Nanobody mutants against NusB

Our target is NusB, a bacterial transcription antitermination protein. The site is a short loop and the helices around it, where nonpolar side chains lie among charged ones.

Target sequence: MGSRRKSRELALQALYQVDLTGDLAEKALYDLKHRNPEDPEMVEFSGVLVNAVITNLDSIDRVIIKAAQNWTMDRMALIDRNIIRLGVAQLQHLEEQVPPKVAIDESIELAKKFGDEESGRFINGVLDKIFKDMEKKER

Starting nanobody: QLQLVESGGGLVQAGGSLRLSCTASGSTYSMGWFRQGPGKEREFVAVIRVTTDITYYVDSVKGRFTISRDNAKNTLYLQMNSLKSEDTAVYYCAAADRSSGLKQYWGKGTRVTVSS

The two are predicted to dock like this:
């Protein structure tokens, strides 16, 4: 069993690189696979995560902007917005593979490792709001 | 909606050359070429960052393929020289738009067949 936490870290790094540099996402995925040949399950799940964000980006960003009132995507720190994108992708598009509590808890762990002192609270607030909104619609 | 239209594919003998073109309907931030061979996953071939002209190539095409663009025409090129049978694939143009580096656009592809 590869480390799914490590897969999330790699996915975040790829998303951050694409967001920062404007590189094509498929190039970032190629680099991820090329640089990590030793753990194919970790690489595979990283790719699933990145593709879930990229494929659903417009929907994900709309959900984030709605939940994070008075914020635009451009005003968020690059690292924070990509952690949140990854969290939303897991909540809304990978729900059969990732329990909601895991998606939120792992997003906070990414924020602790890669974000600043306020990232965890901000990200938790946004993802919690999105999750609660999802529960209301399912009823 | 950014649209990408590829052209220039065809049948060529090994050792030959082809030039692929991709015209974008608007401004782009990065553009690139990807390919999918028979029974294979789509793979990275070459990318160019529009504002800096920095280029990257997959190792298997370095020295044989050259990516370039014409800013006035919003057109991306791939000059493919010394073609090998393993270069046989559908070649796709891809672009990222200016407003978000994560939003990606793809053309329909153009087929390249390299005969032995």
């Amino acid at each position: 069993m590869g480390s799914r936490r490590k897969s999330r870290e790699l996915a975040l790094q790829a998303l951050y690189q694409v967001d920062l540099t404007g590189d094509l996402a498929e190039k970032a995925l190629y680099d991820l696979k090329h640089r990590n040949p030793e753990d194919p399950e970790m690489v595979e799940f990283s790719g699933v995560l990145v593709n879930a964000v990229i494929t659903n980006l417009d929907s994900i960003d709309r959900v984030i902007i709605k939940a994070a009132q008075n914020w635009t995507m451009d005003r968020m720190a690059l690292i924070d917005r990509n952690i949140i994108r990854l969290g939303v992708a897991q909540l809304q598009h990978l729900e059969e593979q990732v329990p909601p509590k895991v998606a939120i808890d792992e997003s906070i762990e990414l924020a602790k490792k890669f974000g600043d002192e306020e990232s965890g609270r901000f990200i938790n607030g946004v993802l919690d709001k999105i999750f609660k909104d999802m529960e209301k619609k399912e009823r | 909606q950014l649209q990408l239209v590829e052209s220039g594919g065809g049948l060529v003998q090994a050792g030959g050359s082809l030039r692929l073109s991709c015209t974008a309907s608007g401004s782009t931030y990065s553009m690139g070429w990807f390919r999918q061979g028979p029974g294979k996953e789509r793979e990275f071939v070459a990318v160019i960052r529009v504002t800096t002209d920095i280029t990257y190539y997959v190792d298997s095409v370095k020295g044989r393929f050259t990516i370039s663009r014409d800013n006035a025409k919003n057109t991306l090129y791939l000059q493919m020289n010394s073609l090998k049978s393993e270069d046989t694939a559908v070649y796709y143009c891809a672009a990222a738009d200016r407003s978000s580096g994560l939003k990606q656009y793809w053309g329909k592809g153009t087929r390249v067949t390299v005969s032995s």

Every structure and binding effect here is inferred by computation, not observed. Residues are numbered sequentially along each chain, without an antibody scheme.

At the start, the nanobody's Y29 and S30, in its first binding loop, CDR1, meet target T21 and G22. Its framework lays F34, F44, V47 and W106 across target L24, E26, K27 and Y30, while its R42 pairs with target E26. From the third binding loop, CDR3, L102, K103 and Q104 reach the helices. All mutations are in the nanobody, and each mutant is built from the best design so far, which we call the template.

1. We begin with Y29E, A96N and L102D. Y29 rests on target T21 and G22, A96 grazes target G22 and L24, and L102 nestles among target V18, I54, L57 and R85. Evaluated together, these mutations are predicted to hurt binding badly. The mutant cannot be placed reliably on NusB. Burying a charge in the leucine's largely nonpolar surroundings is a plausible cost, but any of the three could contribute.

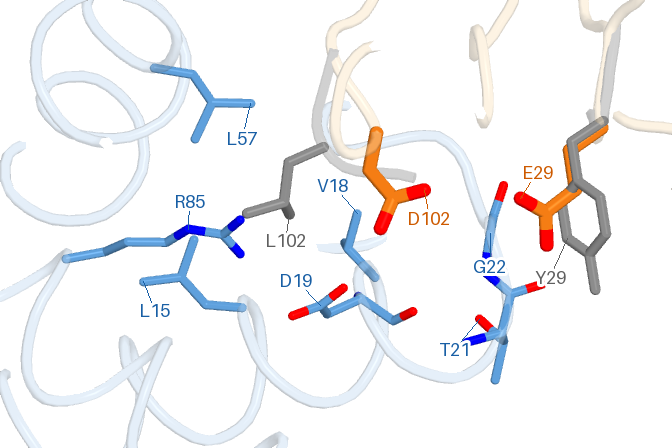
L102D and Y29E, laid onto the template's pose near target V18, T21, G22 and L57, with old side chains gray, new ones orange and target residues blue. Dashes in these pictures mark polar contacts in a single prediction; the text counts only contacts that most of the models share.

2. R49S changes an arginine at the edge of CDR2 that forms a salt bridge with target D23. Predicted affinity shows a steep decline from the template. No trustworthy complex emerges, but serine is short and uncharged, so it probably leaves that aspartate without a partner.

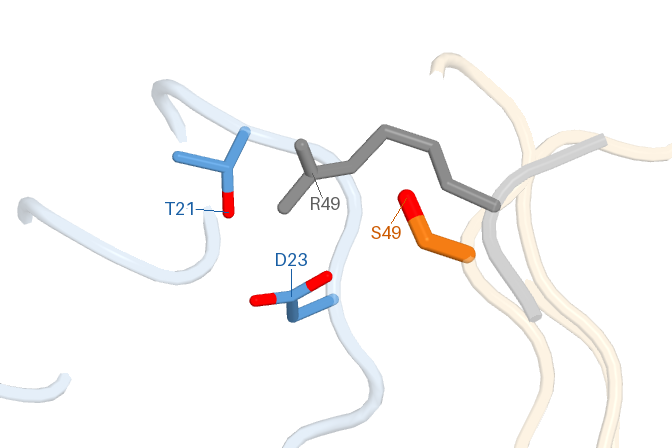
R49S beside target T21 and D23.

3. Now take G32M, A96L and L102F. G32 and A96 both skim target L24, with A96 also near G22, and L102 occupies the patch around target V18. Predicted binding by this mutant trails far behind the template's. Its placement is uncertain. Every new side chain is larger, which suggests crowding, though we cannot say where.

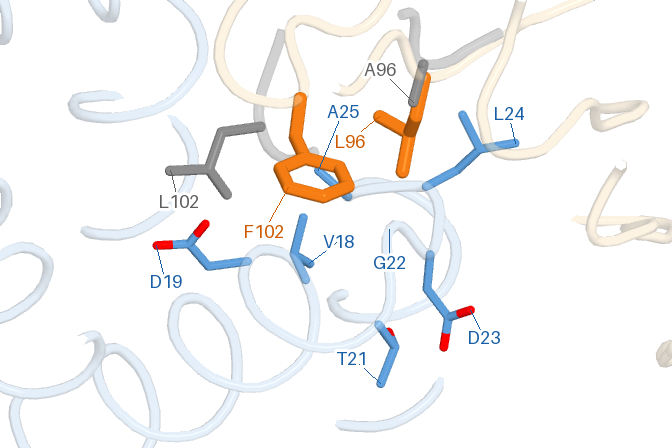
L102F and A96L, laid onto the template's pose near target V18, G22 and L24.

4. Y56P, L102G and K103Q alter a tyrosine lying against target K27, the same leucine, and a lysine paired with target D58. With these mutations, predicted binding weakens sharply. There is no dependable structure to inspect. Lost packing, a lost charge pair and backbone strain from proline are all candidates.

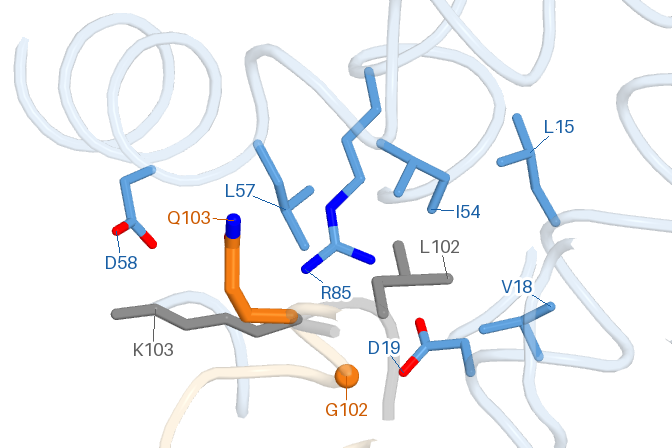
L102G and K103Q with target V18, I54, L57, D58 and R85.

5. G32L, alone, replaces the glycine that lies just within reach of target L24. When we evaluate it, the mutation is predicted to do serious harm to binding. The mutant finds no convincing position on the target. Glycine has no side chain, and the likely inference is that this spot has little room for a large one.

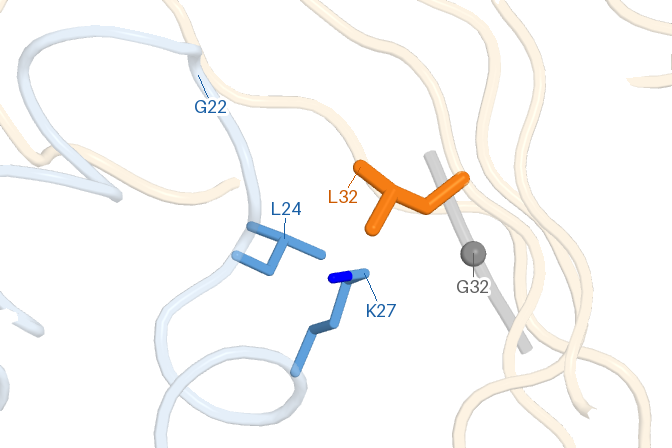
G32L near target G22, L24 and K27.

6. Y29R and R49Y exchange the tyrosine against target T21 and G22 with the arginine paired to target D23. Computed affinity shows a large improvement, and this becomes the template. R29 keeps the packing and adds hydrogen bonds to the backbone of target L20 and T21. Y49 leans on target D23 and hydrogen-bonds to it. Arginine suits exposed backbone carbonyls, and the aspartate still has a partner, so either mutation may contribute.

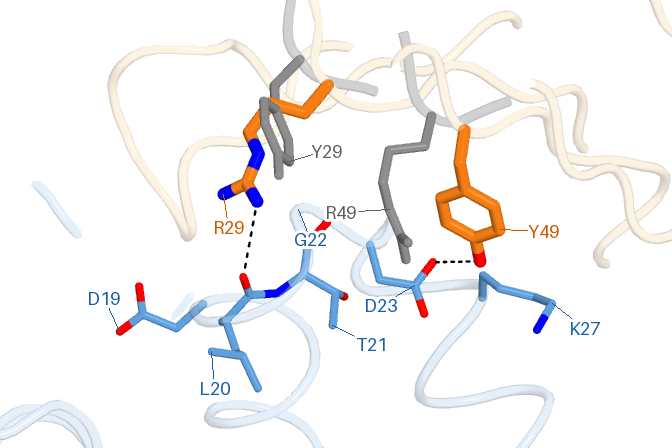
Y29R and R49Y with target L20, T21, G22 and D23.

7. R29K and S30I change that new arginine, bonded to target L20 and T21, and the serine that hydrogen-bonds to the backbone of target G22. Modelled binding falls far short of the template's. We get no reliable view of the new contacts. Lysine keeps the charge but lacks arginine's broad hydrogen-bonding head, and isoleucine has no hydroxyl, so the hold on the target backbone may suffer.

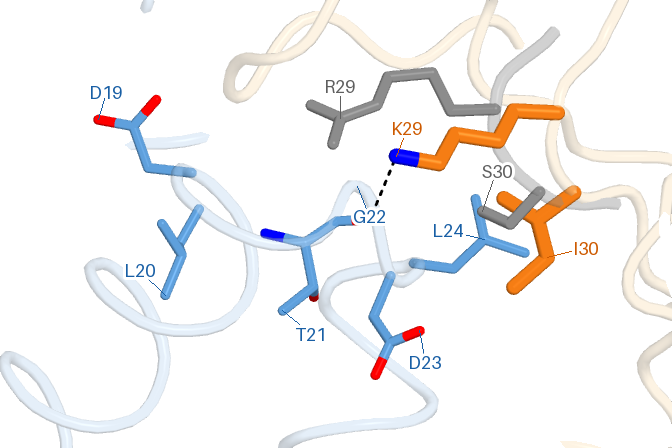
R29K and S30I beside target L20, T21 and G22.

8. S100N changes a CDR3 serine that only brushes target L57. With this mutation, predicted binding improves, and we carry it forward. N100 itself makes the same glancing contact. Elsewhere, the nanobody's Q104 gains a hydrogen bond to the backbone of target D23, and its L102 loses a contact with target L15. The loop may settle differently, but the local contacts do not explain the gain.

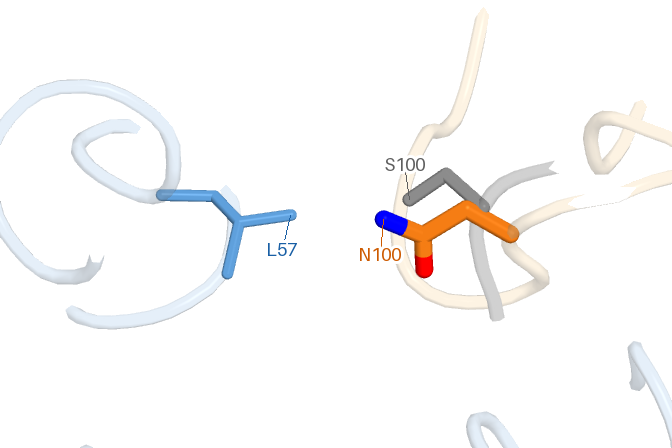
S100N next to target L57.

9. R29Y puts the starting tyrosine in place of the arginine bonded to the backbone of target L20 and T21. Evaluated alone, it is predicted to hurt binding greatly. Y29 touches only target G22, and those hydrogen bonds are gone. In this template, then, arginine is much preferred to tyrosine, probably because its flexible, polar side chain can reach the backbone.

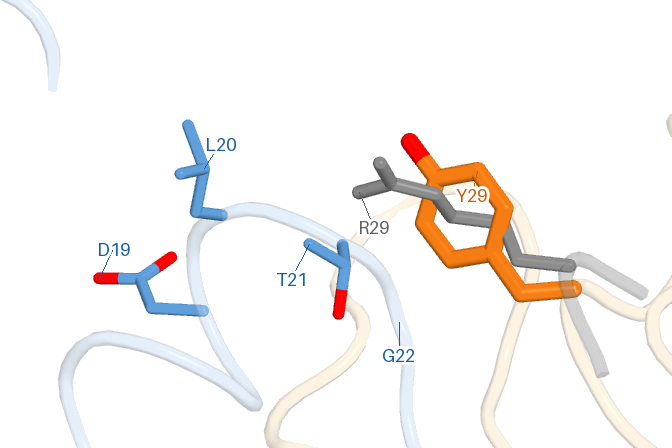
R29Y with target D19, L20, T21 and G22.

10. R29E and Y49I replace the same arginine and the tyrosine that hydrogen-bonds to target D23. Expected affinity drops far below the template's. No binding arrangement is credible enough to read. Glutamate cannot donate hydrogen bonds to carbonyls and brings negative charge toward an acidic stretch, while isoleucine offers the aspartate nothing polar. Either could be responsible.

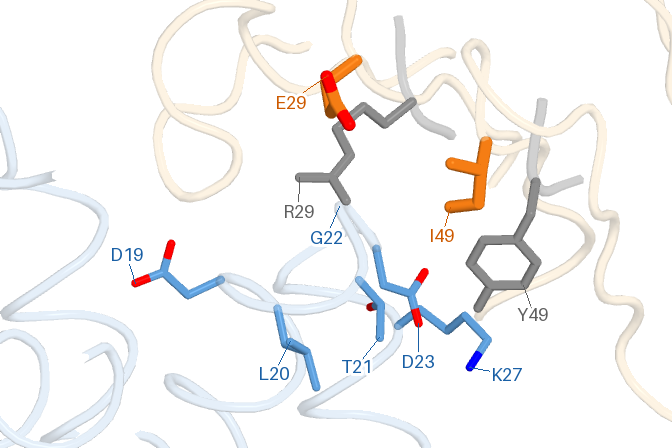
R29E and Y49I near target D19, L20, T21 and D23.

11. L102I changes the leucine that now contacts target V18, D19, I54, L57 and R85. Predicted binding by this mutant resembles that of the template, which we keep. I102 meets the very same residues, suggesting that the patch accepts a nonpolar side chain of this size with either branching pattern.

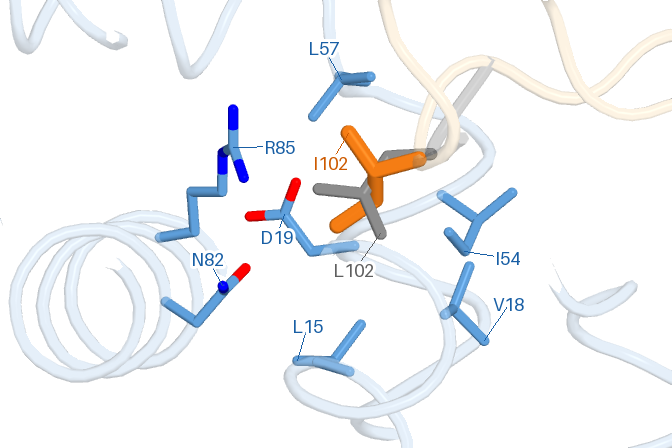
L102I among target V18, D19, I54, L57 and R85.

12. Y56W and A96L enlarge the tyrosine against target K27 and the alanine that now sits against target G22. With this pair, modelled binding weakens severely. The complex is too uncertain to describe. Leucine may be too bulky so near the target's loop, although we cannot separate its effect from the tryptophan's.

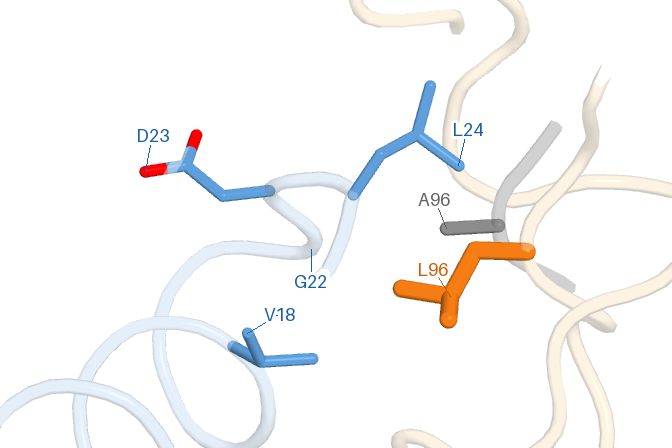
A96L beside target V18, G22, D23 and L24.

13. M31A shortens a methionine that has only marginal contact with target L24. On evaluation, it is predicted to hurt binding considerably. A31 keeps that faint contact, but the nanobody's R29 loses its hydrogen bonds to target L20 and T21, and its V47 comes away from target K27. The methionine probably supports CDR1 from within the fold, so a residue can matter while hardly meeting the target.

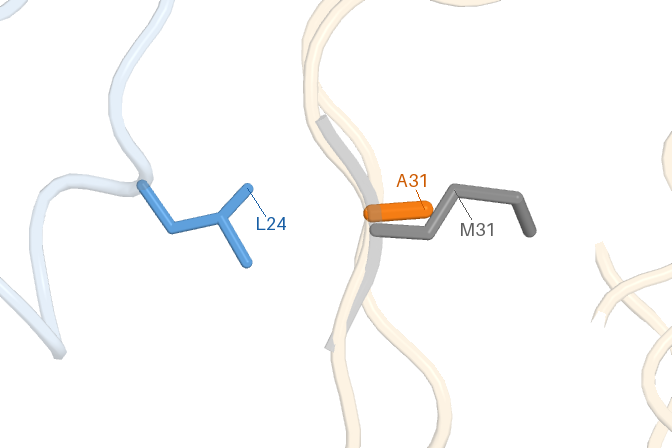
M31A near target L24.

14. Here R29Y comes with K103Q, changing the arginine bonded to target L20 and T21 and the lysine paired with target D58. Computed affinity shows a large decline from the template. Y29 rests on target T21 and G22 without hydrogen bonds, and Q103 merely skims target L57 and D58. Since R29Y alone is already very costly, we cannot tell what the salt bridge is worth.

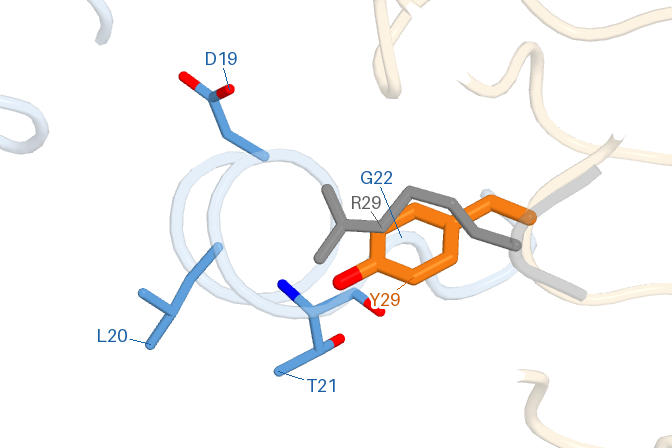
R29Y alongside target L20, T21 and G22.

15. Y49D, L102P and K103I change the partners of target D23, the V18 patch and D58, respectively. Predicted binding by this mutant lags far behind the template's. Without a believable complex, we have only chemistry to go on: aspartate may repel target D23, proline may distort CDR3, and isoleucine cannot form a salt bridge.

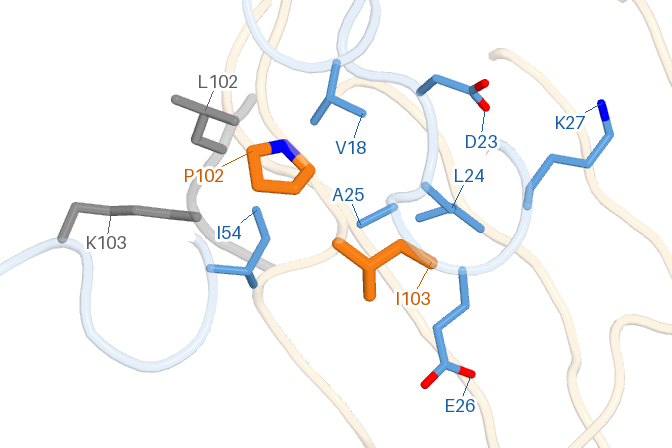
L102P and K103I, laid onto the template's pose near target V18, L24, A25 and I54.

16. Consider R29Q, Y49R and A96S. R29 bonds to target L20 and T21, Y49 bonds to target D23, and A96 lies against target G22. With these mutations, predicted binding improves, giving a new template. Q29 retains only packing against target G22, R49 restores the salt bridge to target D23, and S96 hydrogen-bonds to the backbone of target G22. The nanobody's A94 loses contact with target L24. The charge pair and the small hydroxyl may outweigh the losses, but no mutation can be credited alone.

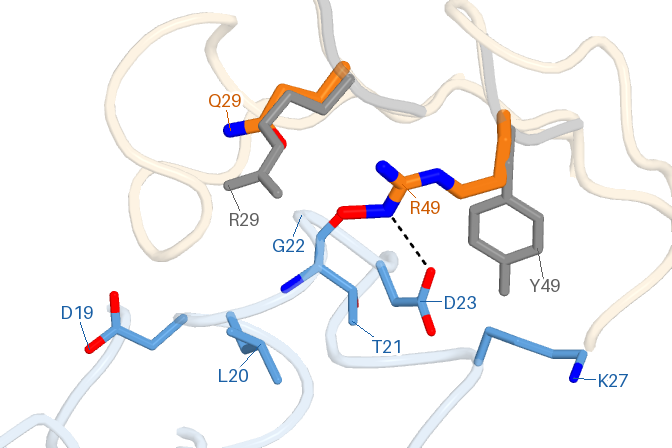
R29Q and Y49R with target L20, T21, G22 and D23.

17. Q29R and Q104S change two glutamines. Q29 touches target G22, while Q104 hydrogen-bonds to the backbone of target D23 and A25 and lies against L24, A25 and I54. Predicted affinity falls steeply from the template's. R29 bonds to the backbone of target L20, and S104 trades the glutamine's contacts for a hydrogen bond to target E26. Packing shifts elsewhere, with gains and losses, and the nanobody's R42 loses its salt bridge to target E26. Because arginine serves well at 29 in earlier templates, suspicion falls on the short serine, though it is not tested alone.

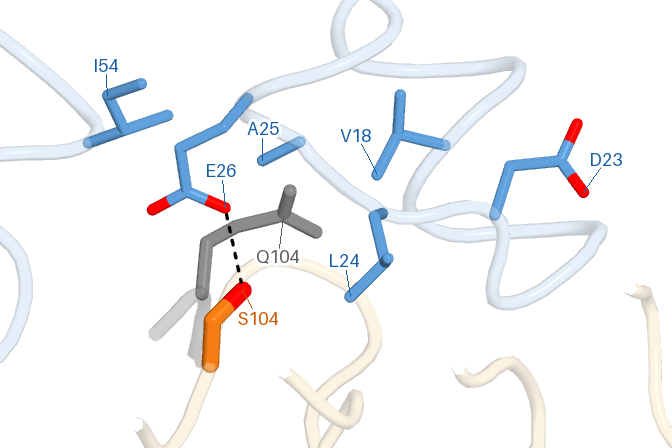
Q104S with target D23, L24, A25, E26 and I54.

The best design overall is mutant 16, predicted to bind far better than the start. It differs from the start by Y29Q, A96S and S100N.

Final sequence: QLQLVESGGGLVQAGGSLRLSCTASGSTQSMGWFRQGPGKEREFVAVIRVTTDITYYVDSVKGRFTISRDNAKNTLYLQMNSLKSEDTAVYYCAASDRSNGLKQYWGKGTRVTVSS

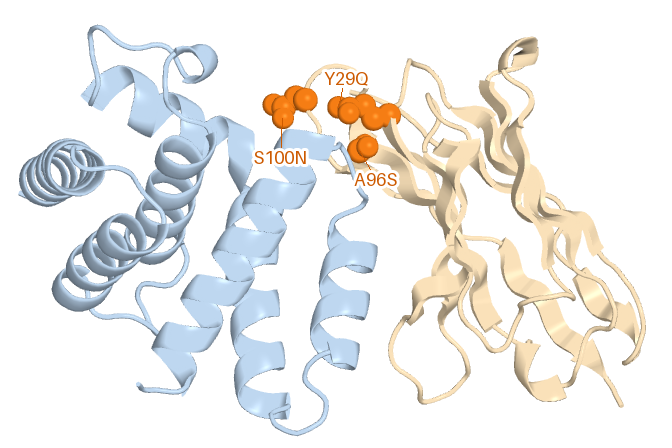
The whole final complex, with NusB pale blue, the nanobody pale orange and side chains that differ from the start as orange spheres.

So what does NusB want from a binder? The predictions favor hydrogen bonds to the backbone in and beside its short loop, supplied by serines at nanobody positions 30 and 96 and glutamine at 104. They favor partners for its charges: arginine or tyrosine at 49 for target D23 and, in the final model, R42 for target E26 and E41 for target K33. For packing, they favor leucine or isoleucine at 102, with the framework's F34, F44, V47 and W106 covering the target from L24 to Y30.

Position 29 depends on context: arginine does well alongside Y49, and glutamine alongside R49 and S96. Asparagine is preferred to serine at 100, and methionine to alanine at 31, both probably for indirect reasons. The predictions argue most directly against bulk at 32, serine at 49 and tyrosine at 29. Less certainly, because these mutations come in combinations, they argue against acidic residues at 29, 49 or 102, a large side chain at 96 and a short one at 104.